# An antibody Fv against a DUF3237 family protein

How can one binding surface suit both an acidic loop and a partly hydrophobic stretch of β-strands? Carboxylates are costly to bury without polar partners, whereas nonpolar side chains favor close, water-excluding packing. Both occur side by side at this site on a DUF3237 family protein from Bacillales. The structures and binding outcomes described here all come from computation, and none has been measured.

Target sequence, possibly one domain of the protein: MPKLLYKISGRFVKIDEIGNIPGGERKNFHFMGDCEGEQLKGTLRGVDYALTKDGTVHIHIHELFTTDQGEKITIERNGHSLPSEDPDMILLEGTGRAGTGSSRLAWLNEVPIVWKAWINRKDVHFSAEVYHS

Starting Fv: VH: QVQLVQSGAEVKKPGASVKVSCKASGYTSTIRFIHWVRQAPGQGLEWMGRILVISGEAKYAPRLQDRVTMTRDTSTSTVYMELSSLRSEDTAVYYCASFQVRRDYWGQGTTVTVSS VL: DVVMTQSPLSLPVTLGQPASISCKSSQSLLRSNGINYLNWFQQRPGQSPRRLIYQASNRDPGVPDRFSGSGSGTDFTLKISRVEAEDVGVYYCLQLAHFPRLFGQGTRLEIK

Computed backbone of the complex, before any changes:
């Protein structure tokens, strides 16, 4: 069973509407969030370089997690939208990797992650859960 | 591939509460939402609400909102629907359902009878 | 609130003949992603409901091809090209485009 590393309570702060490009429709979603976890508590900010093709949103996130102790973790996540019977809900899942120079958190460099997220289209807020796979 | 099994029939008096369980088995990781739907004798289907399994967030039909609560227990793959302040018009068969892309899954139904 | 209206409410049909059931909504069920959030269900006597059609026109696996769904926006139709004895039951449309989700009143199909 995957172990929960942290939860994200986030919000979108800016959207770059790129439009149609080869491969789909591009939007860049800039976001910030608060993270809560046993060993990983702090804030994050990042950008989702989202590409929508054939009704599926393909997720590519680069984010910076700053712990309450000031440690910095780079995180790269990839994912996709899931079919949803609820047109107001976007359900996402994917994988990722973290990187840090912190000696206390060096174990993160060895850990593949999986994640799930959910967003109400009518809200600027999102929630996510990130797991040690 | 998925099976939904509900708790057994219940007889209640007006003013009481009922809590119906819906246990999922099989390939339960594909379940995103569980809906609750009821059917009074000789009547059509009434949508009661749904719960997003990953978060436990529920949304309820407005006319039931003050009396219905939906919860989940992820350790047992079970969702619950509790209806309070029961009235005779709450007598119905209560169904849980999952509407997935390739097919739907329904529980067998739970008969709740409210009589004085 | 969206109003869902099915017609007819009672549909006696001769075996082997076509049947058609209408479902109309007071608001469009077509969302900006191009999808109509309208499903069709069958409930045979004494059984739980079973989905036949999702997103207005997509047949679930295992559903006979004599069942078809069509329509968009506010007007939707379920058709049975040749009614069989096993098709007896009540048919419901369900909209999932708006909150709250709502079923139509049901159409009772019977063999005359």
């Amino acid at each position: 069973m995957p172990k929960l590393l942290y939860k994200i309570s986030g919000r979108f702060v800016k959207i770059d509407e790129i439009g149609n490009i080869p491969g789909g429709e591009r939007k860049n979603f800039h976001f910030m969030g608060d993270c809560e976890g046993e060993q990983l508590k702090g804030t994050l900010r990042g950008v989702d370089y989202a590409l929508t093709k054939d009704g599926t949103v393909h997720i590519h996130i680069h984010e910076l997690f700053t712990t309450d102790q000031g440690e910095k973790i780079t995180i790269e996540r990839n994912g996709h939208s899931l079919p949803s019977e609820d047109p107001d809900m976007i359900l996402l899942e994917g994988t990722g990797r973290a990187g840090t120079g912190s000696s206390r958190l060096a174990w993160l460099n060895e850990v593949p992650i999986v994640w799930k997220a959910w967003i109400n289209r009518k809200d600027v807020h999102f929630s996510a859960e990130v797991y040690h796979s | 591939q998925v099976q939904l099994v509900q708790s057994g029939a219940e007889v209640k008096k007006p003013g009481a509460s009922v809590k119906v369980s819906c246990k999922a088995s099989g390939y339960t990781s594909t379940i995103r939402f569980i809906h609750w739907v009821r059917q009074a004798p000789g009547q059509g289907l009434e949508w009661m609400g749904r719960i997003l399994v990953i978060s436990g967030e529920a949304k309820y039909a407005p006319r039931l909102q003050d009396r219905v609560t939906m919860t989940r227990d992820t350790s047992t793959s079970t969702v619950y629907m509790e209806l309070s302040s029961l009235r005779s018009e709450d007598t119905a068969v209560y169904y849980c359902a999952s509407f997935q892309v390739r097919r739907d899954y329904w529980g067998q139904g739970t008969t709740v009878t409210v009589s004085s | 609130d969206v109003v869902m209206t099915q017609s007819p409410l009672s549909l006696p049909v001769t075996l082997g003949q076509p049947a058609s059931i209408s479902c109309k909504s007071s608001q469009s069920l077509l969302r900006s992603n191009g999808i109509n959030y309208l499903n069709w269900f069958q409930q045979r006597p004494g059984q739980s409901p079973r989905r036949l059609i999702y997103q207005a026109s997509n047949r679930d696996p295992g559903v006979p091809d004599r069942f078809s769904g069509s329509g968009s926006g506010t007007d939707f139709t379920l058709k049975i090209s040749r009614v069989e004895a096993e098709d007896v039951g009540v048919y419901y449309c369900l909209q999932l485009a708006h909150f709250p989700r709502l079923f139509g009143q049901g159409t009772r199909l019977e063999i005359k």

Residues are numbered sequentially along each chain, without an antibody numbering scheme. Binder residues carry the prefix VH or VL, and residues without a prefix belong to the target.

The target loop runs from L82 to D88 and includes the acids E85, D86 and D88. The neighboring strands present M89, L91, K116 and W118. In the starting model, VH R50 and VL R101 form salt bridges with D86, VL R31 pairs with D88, and CDR-H1 and CDR-H2 lie against the strands. Each design is made from, and compared with, the best design so far.

## 1. VH F99E and VL R31N

With VH F99E in CDR-H3 and VL R31N in CDR-L1, predicted affinity decreases sharply. In the starting design, VH F99 rests against E85, while VL R31 packs on P87 and forms a salt bridge with D88. The variant cannot be placed reliably on the target, so its contacts are unknown.

A glutamate beside E85 would bring like charges together, and a neutral asparagine cannot keep the salt bridge. Either could account for the loss. The starting design is retained.

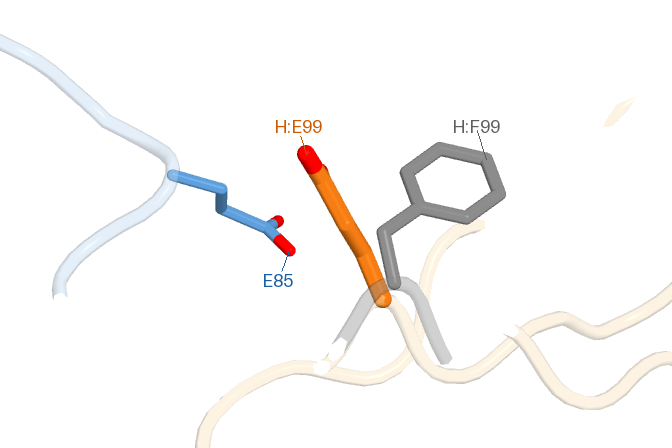
VH F99E near target E85, with the variant laid onto the earlier pose; the old side chain is gray, the new one orange and the target's residues blue. The close-ups each come from a single predicted structure, whose polar contacts are dashed; the discussion ignores those that don't recur across predictions.

## 2. VH F99Y

VH F99Y is predicted to be tolerated, with no clear gain. Phenylalanine packs against E85, whereas tyrosine only grazes it, and the added hydroxyl finds no partner on the target. Close packing from this position therefore seems dispensable. The mutation is not carried forward.

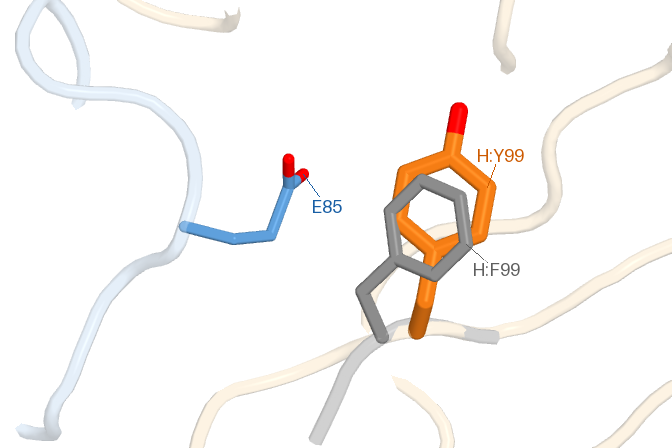
VH F99Y beside target E85.

## 3. VH R32M and VL Y37M

The pair VH R32M and VL Y37M is predicted to impair binding severely. VH R32, in CDR-H1, originally lies against L82 and L91, and VL Y37, in CDR-L1, lies against P87. No dependable pose emerges for the variant.

Methionine is hydrophobic, but it lacks both the charge of arginine and the flat face with which an aromatic ring can cover a proline. The two effects cannot be separated here, and both mutations are discarded.

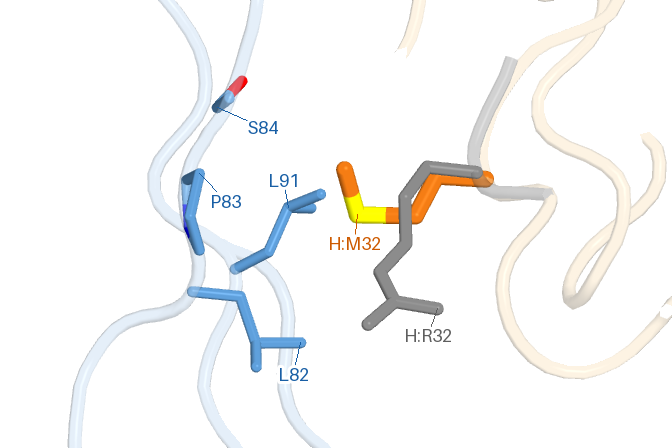
VH R32M, laid onto the earlier pose, with target L82, P83, S84 and L91.

## 4. VH F33K

On its own, VH F33K in CDR-H1 greatly reduces predicted binding. The phenylalanine sits where loop meets strand, contacting E85, D86, M89 and L91. With lysine there, the model settles on no trustworthy arrangement of the complex.

A positive charge might look attractive beside the loop's acids, but this side chain also has to cover methionine and leucine. The likely lesson is that a broad nonpolar ring serves this junction better than a flexible cation. VH F33 stays.

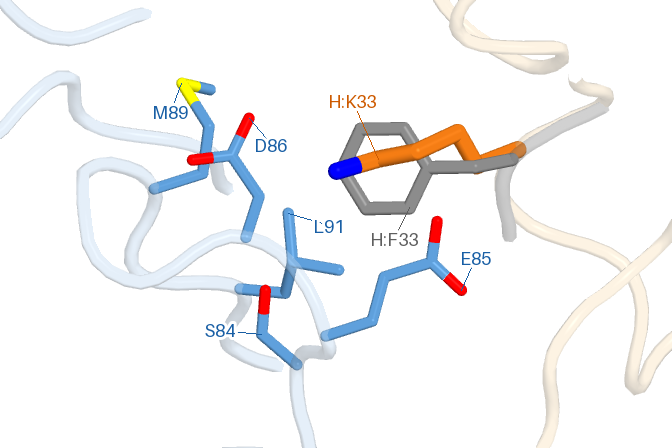
VH F33K, laid onto the earlier pose, among target S84, E85, D86, M89 and L91.

## 5. VH F33N and VH L52F

When VH F33N is combined with VH L52F in CDR-H2, the modelled interface deteriorates markedly. Asparagine keeps only a marginal contact with D86 in place of the ring's broad packing. VH L52 had rested on W118, but in a shifted pose VH F52 meets D86, D88, M89 and N120.

VH R32 leaves L82 for M89 and W118, coming close to the like charge of K116, and VH H35 loses its hydrogen bond to E85. Loss of the ring at VH 33 is a plausible cause, given design 4, though the bulkier VH 52 may contribute. Neither mutation is kept.

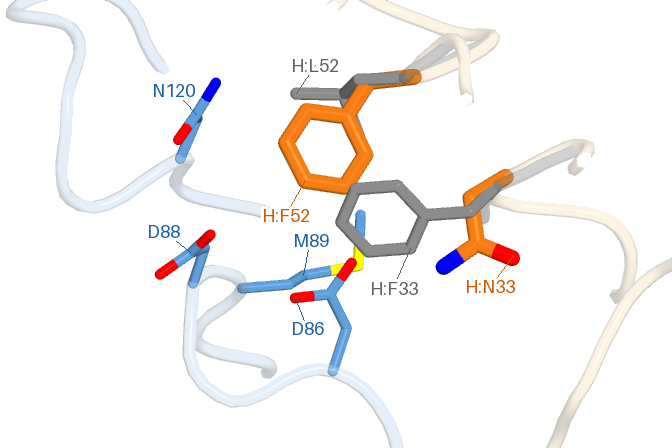
VH L52F and VH F33N with target D86, D88, M89 and N120, the old binder laid onto the new pose.

## 6. VH V101P

Predicted binding is essentially unchanged by VH V101P in CDR-H3. Valine and proline both pack against P83, so one compact nonpolar side chain apparently substitutes for the other. The starting design remains the best design so far.

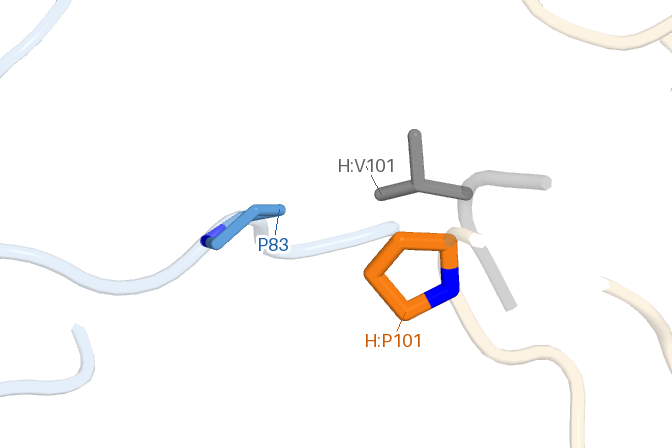
VH V101P against target P83.

## 7. VH F99L and VL Y37F

Together, VH F99L and VL Y37F are predicted to be advantageous. Leucine makes only slight contact with E85, where phenylalanine had packed. VL F37 preserves the ring contact with P87 and also reaches S84. Elsewhere, VH R32 gains packing on E85, while VH H35 loses its contact and hydrogen bond with that residue.

The smaller side chain at VH 99 may let the loop settle differently, but these exchanges do not clearly explain the gain or assign it to either mutation. Both are carried forward in the new best design so far.

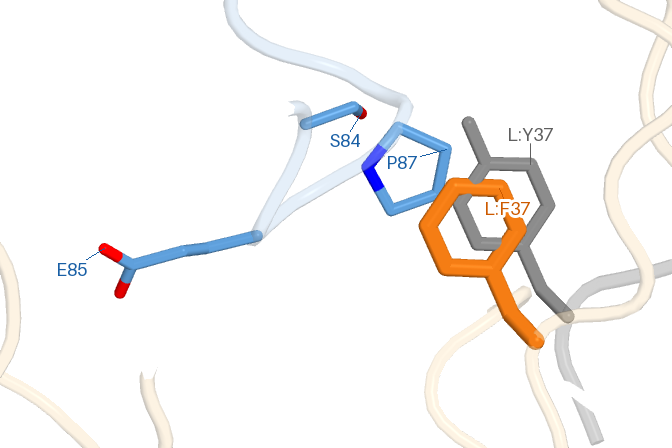
VL Y37F beside target S84, E85 and P87.

## 8. VL F37Y

The reversion VL F37Y leaves predicted affinity about the same. Tyrosine packs on S84 and P87 as phenylalanine does, and adds a hydrogen bond to S84. That bond may merely repay the cost of taking the hydroxyl out of water.

This variant differs from the start only by VH F99L, which suggests that the leucine supplies much of the gain in design 7. The best design so far keeps VL F37.

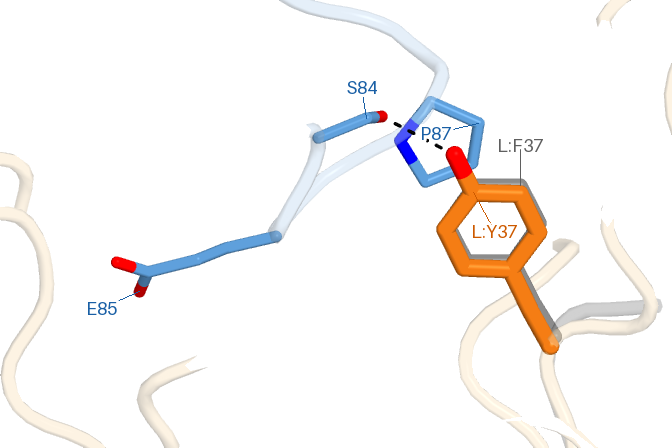
VL F37Y with target S84, E85 and P87.

## 9. VH V101P and VL S32D

Predicted affinity increases when VH V101P is paired with VL S32D in CDR-L1. Proline retains the valine's packing, here on P83 and E85. VL S32 had no persistent target contact, but aspartate forms a salt bridge with R121. VL Y54 also gains a hydrogen bond to the backbone of S84, while VL R31 comes near the like charge of R121.

Since the proline was neutral in design 6, the new salt bridge is the more likely source of the gain, although the aspartate is not tested alone. Both mutations enter the best design so far.

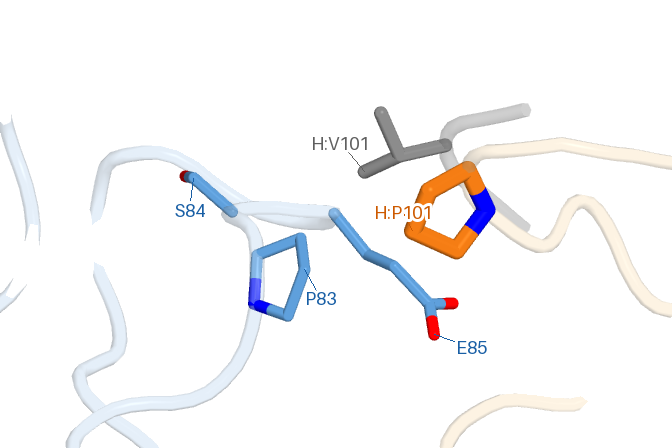
VH V101P against target P83, S84 and E85.

## 10. VH R32Y and VH L99F

VH R32Y with the reversion VH L99F is predicted to be tolerated, leaving the design about level. The arginine had packed on L82, E85 and L91 and formed a salt bridge with E93, whereas tyrosine makes no lasting contact. VH F99 restores the packing on E85 that leucine scarcely provides.

Around them, VH I31 gains L91 and K116, and VH H35 regains its hydrogen bond to E85. VH F33 and VH L52 lose L91, and VH P101 loses E85. Gains and losses may cancel, and arginine at VH 32 appears not to be essential. Neither mutation is adopted.

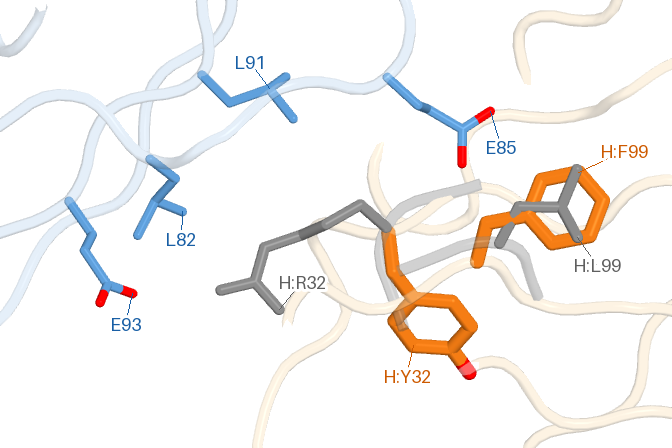
VH R32Y and VH L99F with target L82, E85, L91 and E93.

## 11. VL F37Y

Made in the background of design 9, VL F37Y is predicted to be highly damaging. Phenylalanine contacts S84 and P87, but tyrosine now keeps only P87, without the hydrogen bond seen in design 8. VH R32 and VH P101 lose their packing on E85, and VH F33 loses L91, although VH H35 recovers its hydrogen bond to E85.

Perhaps the mutations of design 9 leave the hydroxyl no comfortable position, but the contacts do not fully explain so large a drop. A substitution tolerated in one background need not be tolerated in another. VL F37 is retained.

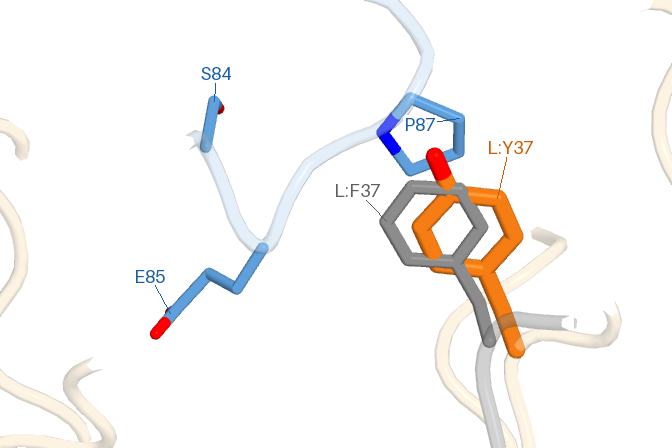
VL F37Y near target S84, E85 and P87.

## 12. VH I54A and VL F37L

Predicted binding is much reduced by VH I54A in CDR-H2 together with VL F37L. The isoleucine spans K116, W118 and E129 on the strands, and the phenylalanine covers S84 and P87 on the loop. The variant's placement is too uncertain for its contacts to be read.

Alanine removes most of one packing side chain, and leucine removes the other's aromatic face. Both regions may loosen, but their shares of the loss are unknown. Design 9 remains the best design so far.

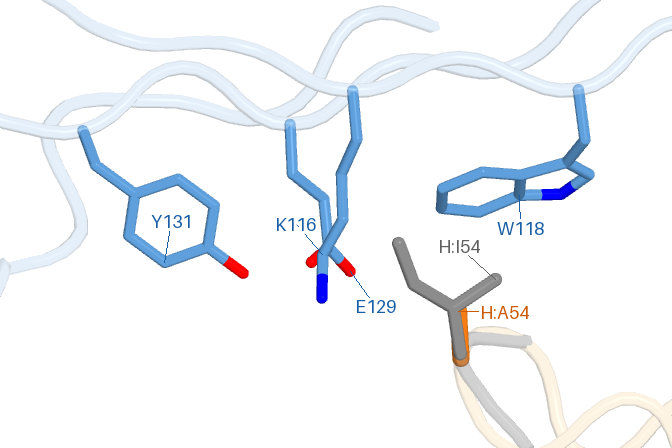
VH I54A beside target K116, W118, E129 and Y131.

## 13. VH I31N

The single mutation VH I31N in CDR-H1 is predicted to improve binding. Isoleucine has no consistent target contact. Asparagine packs against L82, L91 and K116 and hydrogen-bonds to the backbone of L92 and A117. Its neighbor VH T30 gains a hydrogen bond to K116, while VH R32 gives up its packing on L82, E85 and L91.

An amide can both donate and accept hydrogen bonds, so it probably satisfies strand backbone groups that isoleucine cannot. A surface with hydrophobic side chains can still favor a well-placed polar partner. This becomes the best design so far.

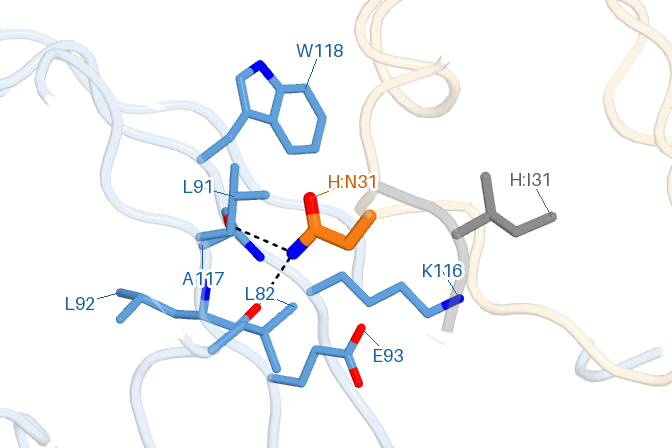
VH I31N with target L82, L91, L92, K116 and A117, the old binder laid onto the new pose.

## 14. VL F37T

With VL F37T, the modelled interface deteriorates substantially. Phenylalanine packs on P87, whereas the short threonine has no stable contact with the target. The salt bridge from VL R31 to D88 and the hydrogen bond from VL Q55 to the backbone of S84 also disappear.

New interactions do not compensate: VH K59 pairs with D88, VL N33 touches G55, and VL R101 hydrogen-bonds to the backbone of E85. The ring on P87 thus appears to help position the light chain on the loop, consistent with designs 3 and 12. Threonine is not adopted.

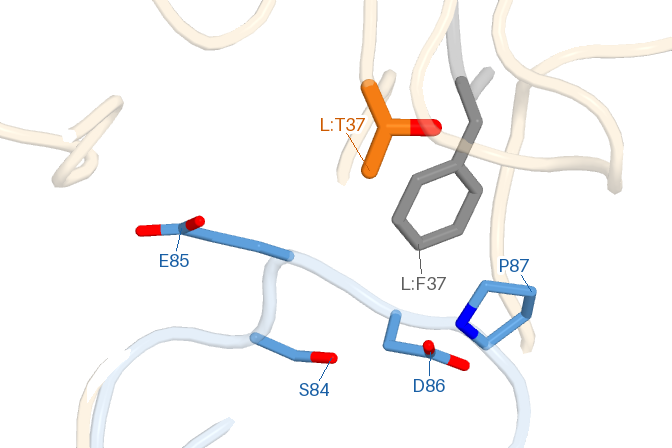
VL F37T beside target S84, E85, D86 and P87.

## 15. VH R32M and VH F33R

Combining VH R32M with VH F33R causes a large decrease in predicted affinity. VH R32 only brushes E85 and L91, and methionine makes no regular contact. VH R33 packs on D86 and forms a salt bridge with it, but abandons the phenylalanine's contacts with E85, M89 and L91.

The pose shifts. VH N31 loses L91 and its hydrogen bond to the backbone of L92, and now touches W118. VH T30 switches from K116 to E129, and VH P101 reaches L82. Design 4 makes the missing ring the stronger suspect, though the methionine may share responsibility. Neither mutation is carried forward.

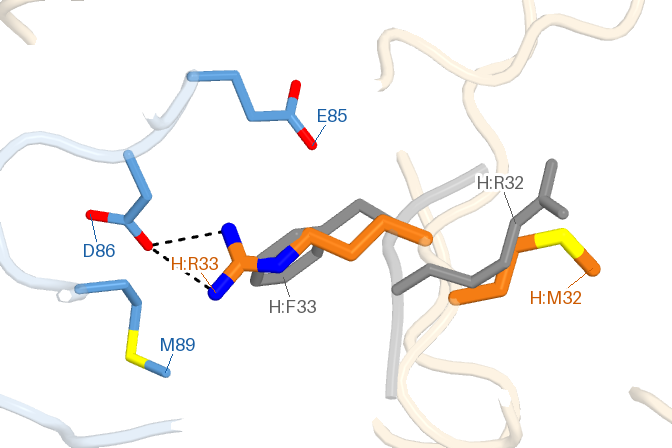
VH F33R and VH R32M with target E85, D86 and M89, the old binder laid onto the new pose.

## The best design overall

Design 13 is the best overall, with a confidently modelled interface and predicted binding greatly improved over the start. It carries VH I31N, VH F99L, VH V101P, VL S32D and VL Y37F.

Final Fv: VH: QVQLVQSGAEVKKPGASVKVSCKASGYTSTNRFIHWVRQAPGQGLEWMGRILVISGEAKYAPRLQDRVTMTRDTSTSTVYMELSSLRSEDTAVYYCASLQPRRDYWGQGTTVTVSS VL: DVVMTQSPLSLPVTLGQPASISCKSSQSLLRDNGINFLNWFQQRPGQSPRRLIYQASNRDPGVPDRFSGSGSGTDFTLKISRVEAEDVGVYYCLQLAHFPRLFGQGTRLEIK

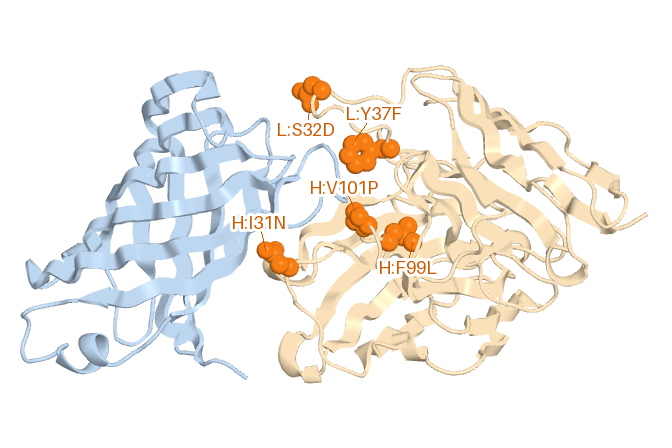
The whole final complex, with the target pale blue, the binder pale orange and the side chains that differ from the start as orange spheres.

## What this target wants from a binder

The predictions favor aromatic rings at two positions: VH F33 across E85, D86, M89 and L91, and VL F37 on P87. On the strands, they favor a small amide at VH 31 that reaches the backbone of L92 and A117, supported by VH T30 at K116. The best model also keeps VH L52 and VH I54 against W118, though neither is tested alone.

Charge is best matched locally in these models, with VH R50 and VL R101 at D86, VL R31 at D88, and VL D32 at R121. CDR-H3 is more permissive: VH 99 accepts aromatic residues but appears to prefer leucine, and VH 101 takes valine or proline against P83.

The predictions argue against trading the ring at VH 33 for a polar or charged side chain, even one that gains a salt bridge, and against nonaromatic residues at VL 37. Tyrosine at VL 37 is risky because its effect depends on the background. An acid at VH 99, a neutral residue at VL 31 and a truncated VH 54 also warrant caution, although each appears only within a damaging pair.